# Mutating a minibinder against an archaeal Roadblock/LAMTOR2 protein

The binder covered a largely nonpolar helical surface and its neighboring polar loops on the target, an archaeal Roadblock/LAMTOR2 domain-containing protein.

Target sequence: MVEYLALEEVLDEIRSIPSVYEVTVVSRSGMHIAGDAPKGVHLETFVAMSAILLGAAETATGELKDKLQYVAIELTRGRMMLVSAGARALLVLTASKDVPTQDLAAKAKDFASKIAEKI

Starting 71-residue minibinder: SNLTLKEQYEILMKKLKKLAKEEKDPELKAEAEQKIAVMEGFYGVTSDEDNIKAIINGVKAVIKTLEEANQ

Backbone model:
Amino acid sequence: MVEYLALEEVLDEIRSIPSVYEVTVVSRSGMHIAGDAPKGVHLETFVAMSAILLGAAETATGELKDKLQYVAIELTRGRMMLVSAGARALLVLTASKDVPTQDLAAKAKDFASKIAEKI
Amino acid sequence: SNLTLKEQYEILMKKLKKLAKEEKDPELKAEAEQKIAVMEGFYGVTSDEDNIKAIINGVKAVIKTLEEANQ
């Protein structure tokens, strides 16, 4: 219970950022942990496919002897970003294109670290 | 449950492929077939247990979408 309340406090901080639309915390096994899916998507599909997407990116880059920082997806009307939140979870953000990708990524990494501490 | 992850995947993917084949809405069918291709492709290359569980959960989610669309 205490860890769940602390997690929601981190999510509230992320949600307060004007450029951020939705925040979702997803297990690496493709299950919803916390936060909301974007409007108009099926939650179960969104979280499973997000975990698959990050896992596939990690698999595709695993032989490069480098460290995957994030996956950024440019959409017509926005941006989606996926970041590891420790070994067992990931953070998924949807956001406006008004913020440079690098600035959004820095914030997402900081929040993902906070989320990893709470789960 | 007594099923291995491989057995779960095989049973669920078979069900999903049948639902997609029988789906009458061409857009919904195409979306399901695209997701099937992605999940089947990733299943064939990953040995990571969390990835396999995520694939199984993805298959379940698409099954649910197709079943709900036909209620």
């Amino acid at each position: 219970m205490v860890e769940y309340l602390a997690l929601e406090e981190v999510l509230d901080e992320i949600r307060s950022i004007p450029s951020v639309y939705e925040v979702t915390v997803v297990s690496r096994s493709g299950m919803h942990i916390a936060g909301d899916a974007p409007k108009g998507v099926h939650l179960e599909t969104f979280v499973a496919m997000s975990a698959i997407l990050l896992g596939a990116a990690e698999t595709a880059t695993g032989e490069l002897k480098d460290k995957l920082q994030y996956v950024a997806i440019e959409l017509t009307r926005g941006r989606m970003m996926l970041v590891s939140a420790g070994a067992r979870a990931l953070l998924v953000l949807t956001a406006s294109k008004d913020v440079p990708t690098q600035d959004l990524a820095a914030k997402a990494k900081d929040f993902a670290s906070k989320i990893a501490e709470k789960i | 449950s007594n099923l291995t992850l491989k057995e779960q995947y095989e049973i669920l993917m078979k069900k999903l492929k049948k639902l997609a084949k029988e789906e009458k809405d061409p857009e919904l069918k195409a979306e399901a077939e695209q997701k099937i291709a992605v999940m089947e492709g990733f299943y064939g290359v990953t040995s990571d247990e969390d990835n396999i569980k995520a694939i199984i959960n993805g298959v379940k989610a698409v099954i649910k979408t197709l079943e709900e669309a036909n209620q």

Binder helix 2 lay across target M49, I52, G55 and A56, while helix 3 ran from the target's R28–S29 loop to E44 and T45. All structures and shifts in binding were computed, and none was checked by experiment. Each design was built from and compared with the best so far, called the reference.

## Design 1: K21S

Binder K21, in helix 1, had no steady contact with the target. With serine there, the design ranked about the same, and the reference stayed. S21 also made no lasting contact, which probably explains the indifference. Elsewhere, binder K35 came to rest against target T45.

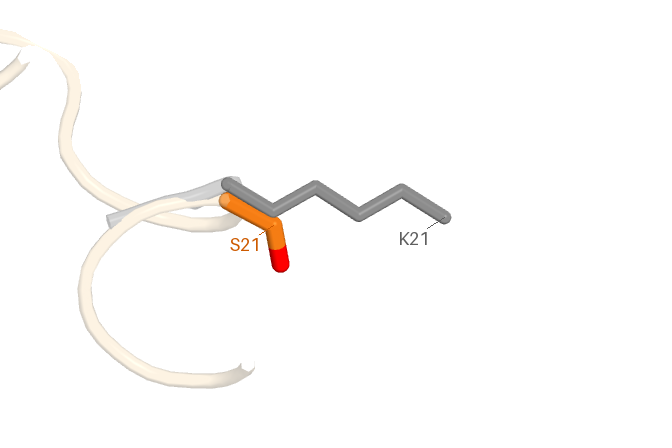
K21S, with the old side chain gray and the new one orange; target residues, blue in other close-ups, are too distant to appear. Throughout, dashed lines are the polar contacts of just the one model drawn; the text follows the consensus of the predictions, so the two can differ.

## Design 2: F42W and D50Y

Binder F42, in helix 2, lay against target I52, G55 and A56, while D50, in helix 3, touched target R28. Placing larger aromatics at both sites weakened the modelled interaction, and the pair was dropped. The binder could not be placed reliably. Tryptophan may have overfilled the shallow patch under F42, but neither mutation was isolated.

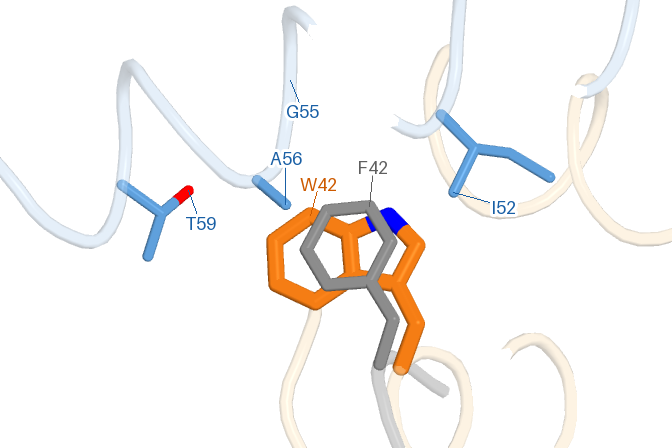
F42W beside target I52, G55, A56 and T59.

## Design 3: F42H and K53T

Histidine replaced the same phenylalanine over target I52, G55 and A56, and threonine replaced helix 3 residue K53, which touched target S29. This design ranked worse and was discarded. Its binding geometry was uncertain. A smaller, more polar ring may cover the nonpolar patch poorly, although K53T could also have been responsible.

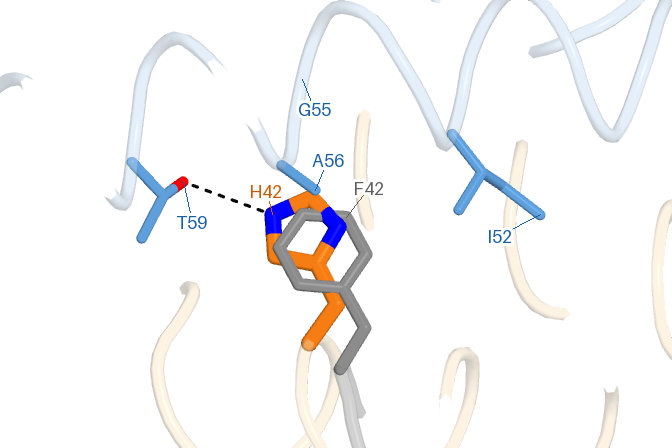
F42H with target I52, G55, A56 and T59.

## Design 4: M39Y

Binder M39, in helix 2, nestled against target M49 and I52. The tyrosine variant was expected to be a weaker binder, so methionine stayed. No dependable arrangement of the complex emerged. A flexible methionine plausibly follows this hydrophobic surface better than a rigid ring with a polar tip.

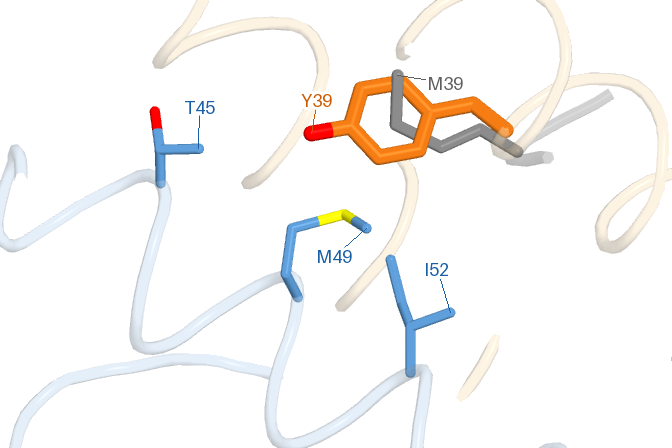
M39Y near target T45, M49 and I52.

## Design 5: K53M

Binder K53 leaned on target S29 from helix 3. Methionine left the ranking essentially unchanged and was not adopted here. M53 touched the same serine, suggesting that this contact did not need a positive charge.

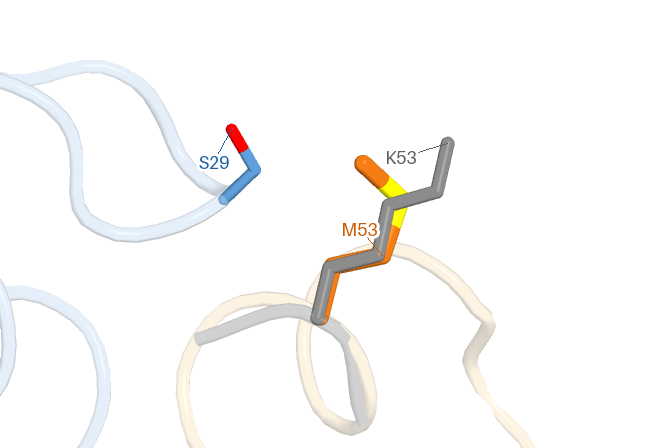
K53M next to target S29.

## Design 6: K64Y

Late in helix 3, binder K64 formed a salt bridge with target E44. With tyrosine, the modelled interaction was about as strong, and the reference was retained. Y64 gave up the bridge and settled against target H42, so ring packing may have offset the lost charge pair.

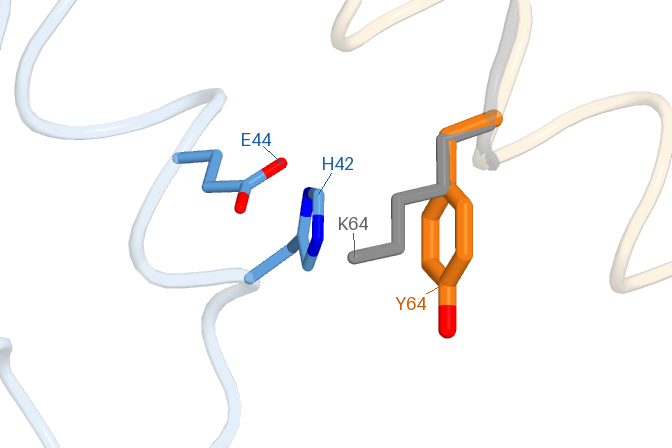
K64Y with target H42 and E44.

## Design 7: A54I

Binder A54, in helix 3, sat against target S29, and their backbones shared a hydrogen bond. The isoleucine design ranked far worse and was rejected. It yielded no trustworthy placement on the target. Where backbones approach so closely, there is probably no room for a branched side chain.

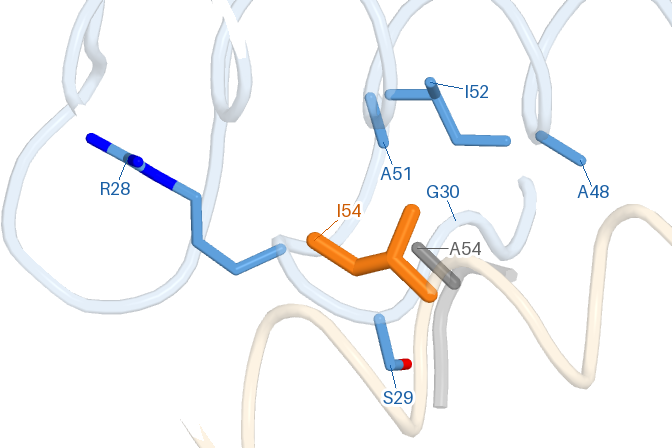
A54I among target R28, S29, G30, A48, A51 and I52.

## Design 8: T65V

Binder T65, toward the end of helix 3, only grazed target H42 and T45. Valine strengthened the modelled interaction, and this design became the reference. V65 packed against H42. Exchanging a hydroxyl for a methyl preserves the branched shape and likely offers the histidine ring a better nonpolar partner.

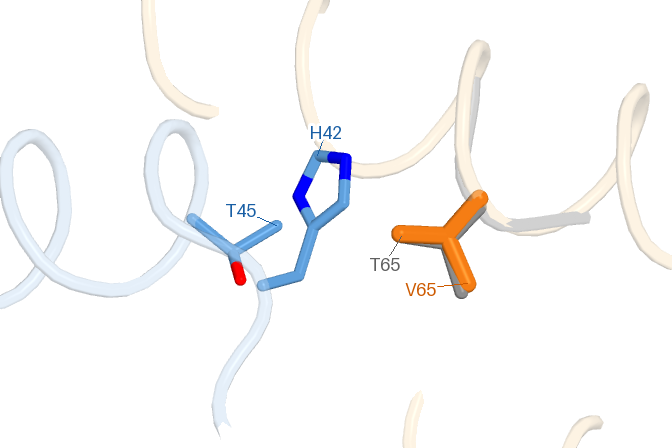
T65V beside target H42 and T45.

## Design 9: G58M

Midway along helix 3, binder G58 brushed target A48. Methionine gave what was expected to be a much weaker binder, so glycine remained. The prediction did not settle on a bound arrangement. Glycine's scant contact probably reflected tightly apposed helices, with no cavity to fill.

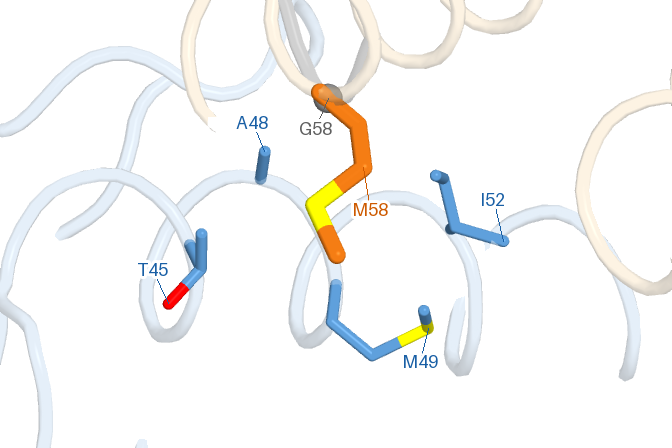
G58M facing target T45, A48, M49 and I52.

## Design 10: A61N

Binder A61, in helix 3, rested on target E44 and T45. The modelled interaction became much weaker with asparagine, which was not kept. New contacts could not be assigned with confidence. A larger, polar amide may have been crowded here and buried without suitable hydrogen-bond partners.

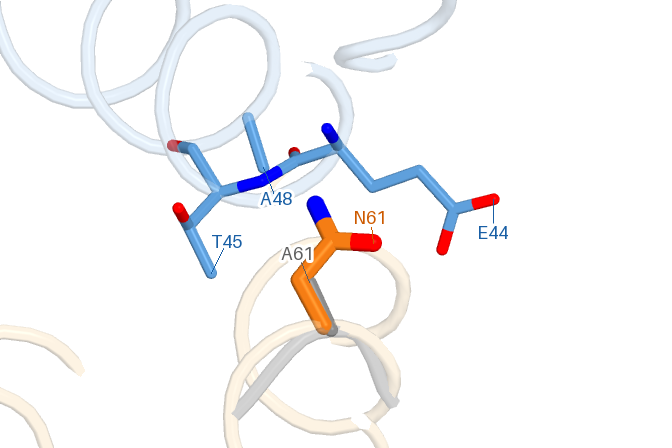
A61N, laid onto the earlier design's pose, with target E44, T45 and A48.

## Design 11: A54Q and A61K

These mutations lengthened both helix 3 alanines: A54, packed and backbone-bonded to target S29, and A61, against target E44 and T45. The combination ranked far worse and was abandoned. Its position on the target was unresolved. Lysine could in principle pair with E44, but crowding would fit the earlier results at both sites. Each mutation's share remained unknown.

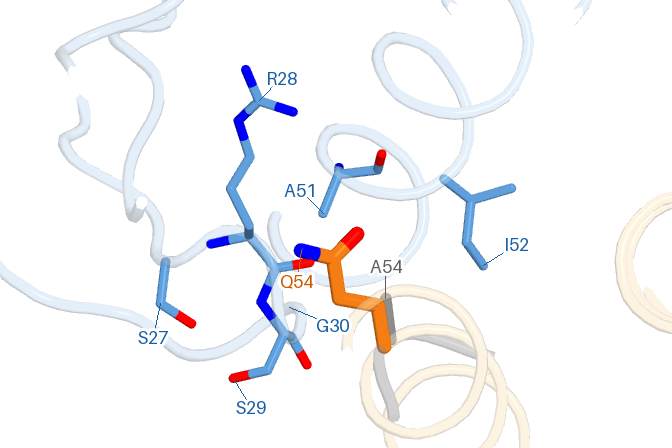
A54Q, overlaid on the earlier design's pose, near target S27, R28, S29, G30, A51 and I52.

## Design 12: E10D

Binder E10, in helix 1, made no persistent target contact. Shortening it to aspartate made no appreciable difference to the ranking, and the reference stood. D10 kept the charge and stayed clear of the target, consistent with a tolerant site. Binder F42 picked up contact with target T59, without evident benefit.

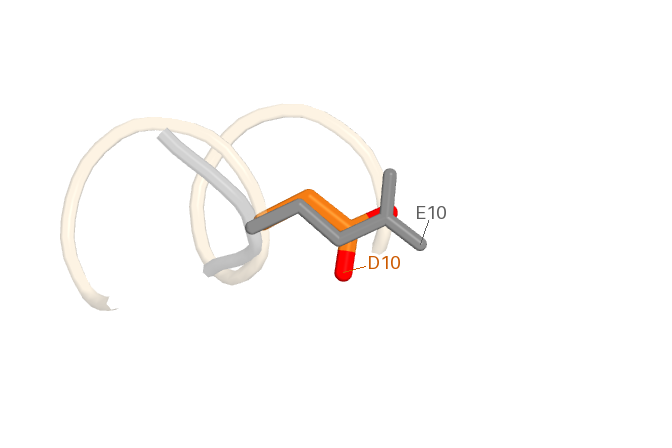
E10D, with no target residue near enough to draw.

## Design 13: D50W and K53M

Early in helix 3, binder D50 touched target R28, and binder K53 touched target S29. The double mutant was expected to be a stronger binder and became the reference. W50 spread across target R28, S29 and R88, and M53 stayed on S29, although binder A54 lost its backbone hydrogen bond to that serine.

A broad indole ring can pack well against arginine side chains, which may explain the gain. K53M alone had been neutral in an earlier background, pointing to a role for W50, but the two could have acted together.

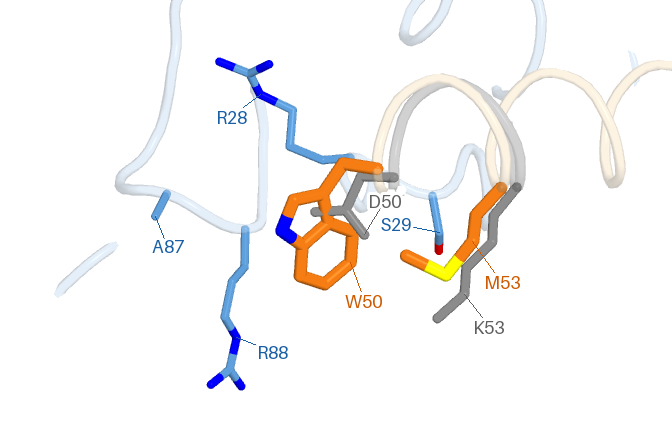
D50W and K53M with target R28, S29, A87 and R88.

## Design 14: V59S

Binder V59 lay in helix 3 without any stable target contact. The serine design ranked better and was carried forward as the reference. S59 did not engage the target either, while binder K35, in helix 2, gained contact with target M49. A small adjustment between the binder's helices is possible, but the contacts at position 59 do not explain the result.

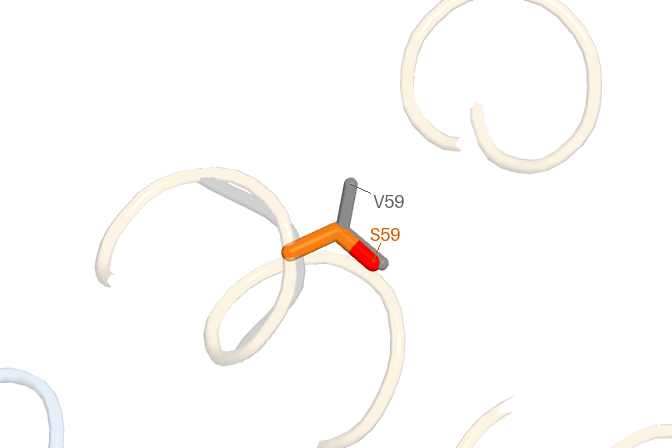
V59S, with no target residue within drawing range.

## Design 15: A61E and V65T

In helix 3, glutamate replaced A61, which touched target E44 and T45, and threonine returned in place of V65, which touched target H42. The modelled interaction weakened sharply, and neither change was kept. No reliable complex was obtained. Glutamate probably added bulk and repulsion near E44, while V65T undid an earlier gain; their effects were not separated.

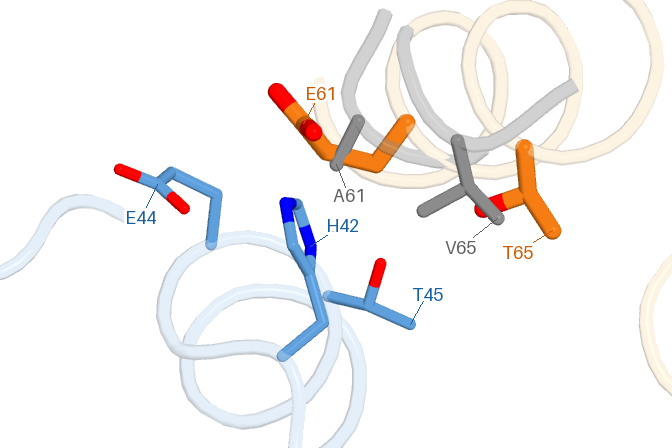
A61E and V65T beside target H42, E44 and T45.

## Design 16: M53K

Binder M53, lying against target S29, was returned to lysine. The reversion ranked worse, so methionine was retained. K53 still touched S29, leaving the contacts uninformative. Since the two residues had ranked alike alongside D50, the preference appeared to depend on context. Perhaps methionine supports W50, or lysine is less welcome near target R28 once the binder's nearby aspartate is gone.

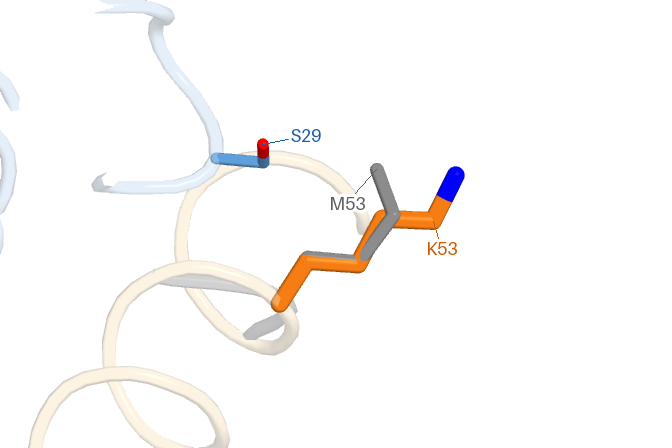
M53K next to target S29.

## The final design: D50W, K53M, V59S and T65V

Design 14 was the best overall. It ranked far better than the start, and its interface was predicted with confidence.

Final sequence: SNLTLKEQYEILMKKLKKLAKEEKDPELKAEAEQKIAVMEGFYGVTSDEWNIMAIINGSKAVIKVLEEANQ

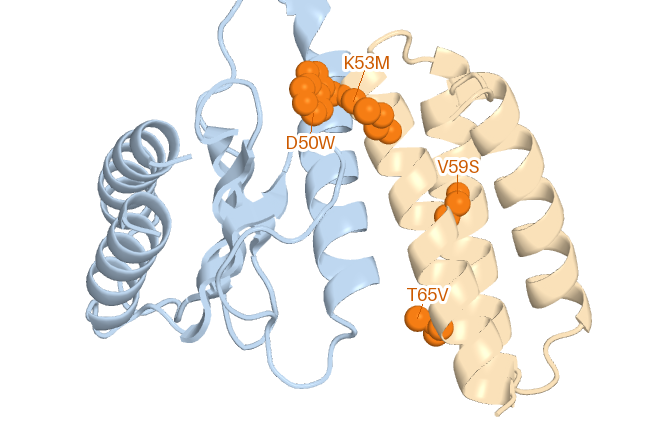
The whole final complex, with the target pale blue, the binder pale orange and side chains that differ from the start as orange spheres.

## What this target wants from a binder

Over the target's nonpolar helical surface, the predictions favored hydrophobic side chains that fit its shape. Binder V38 and K35 met target M49, binder M39 and I55 covered target I52, and binder F42 spanned target I52, G55, A56 and T59. Flexible methionine was preferred to tyrosine at 39, and both designs replacing F42 ranked worse, though each carried another mutation.

At the target's loops, the favored binder pairing was tryptophan at 50, against the arginines, with methionine at 53. Binder N57, never varied, hydrogen-bonded to the backbone of target S29 and touched target M31. Farther along helix 3, nonpolar V65 suited target H42, while position 64 accepted either lysine pairing with target E44 or tyrosine against H42. Serine was preferred to valine at 59 for unclear reasons.

Above all, the predictions favored keeping binder A54, G58 and A61 small. Every design that enlarged one of them, whether with a nonpolar, polar or charged side chain, was expected to be a much weaker binder.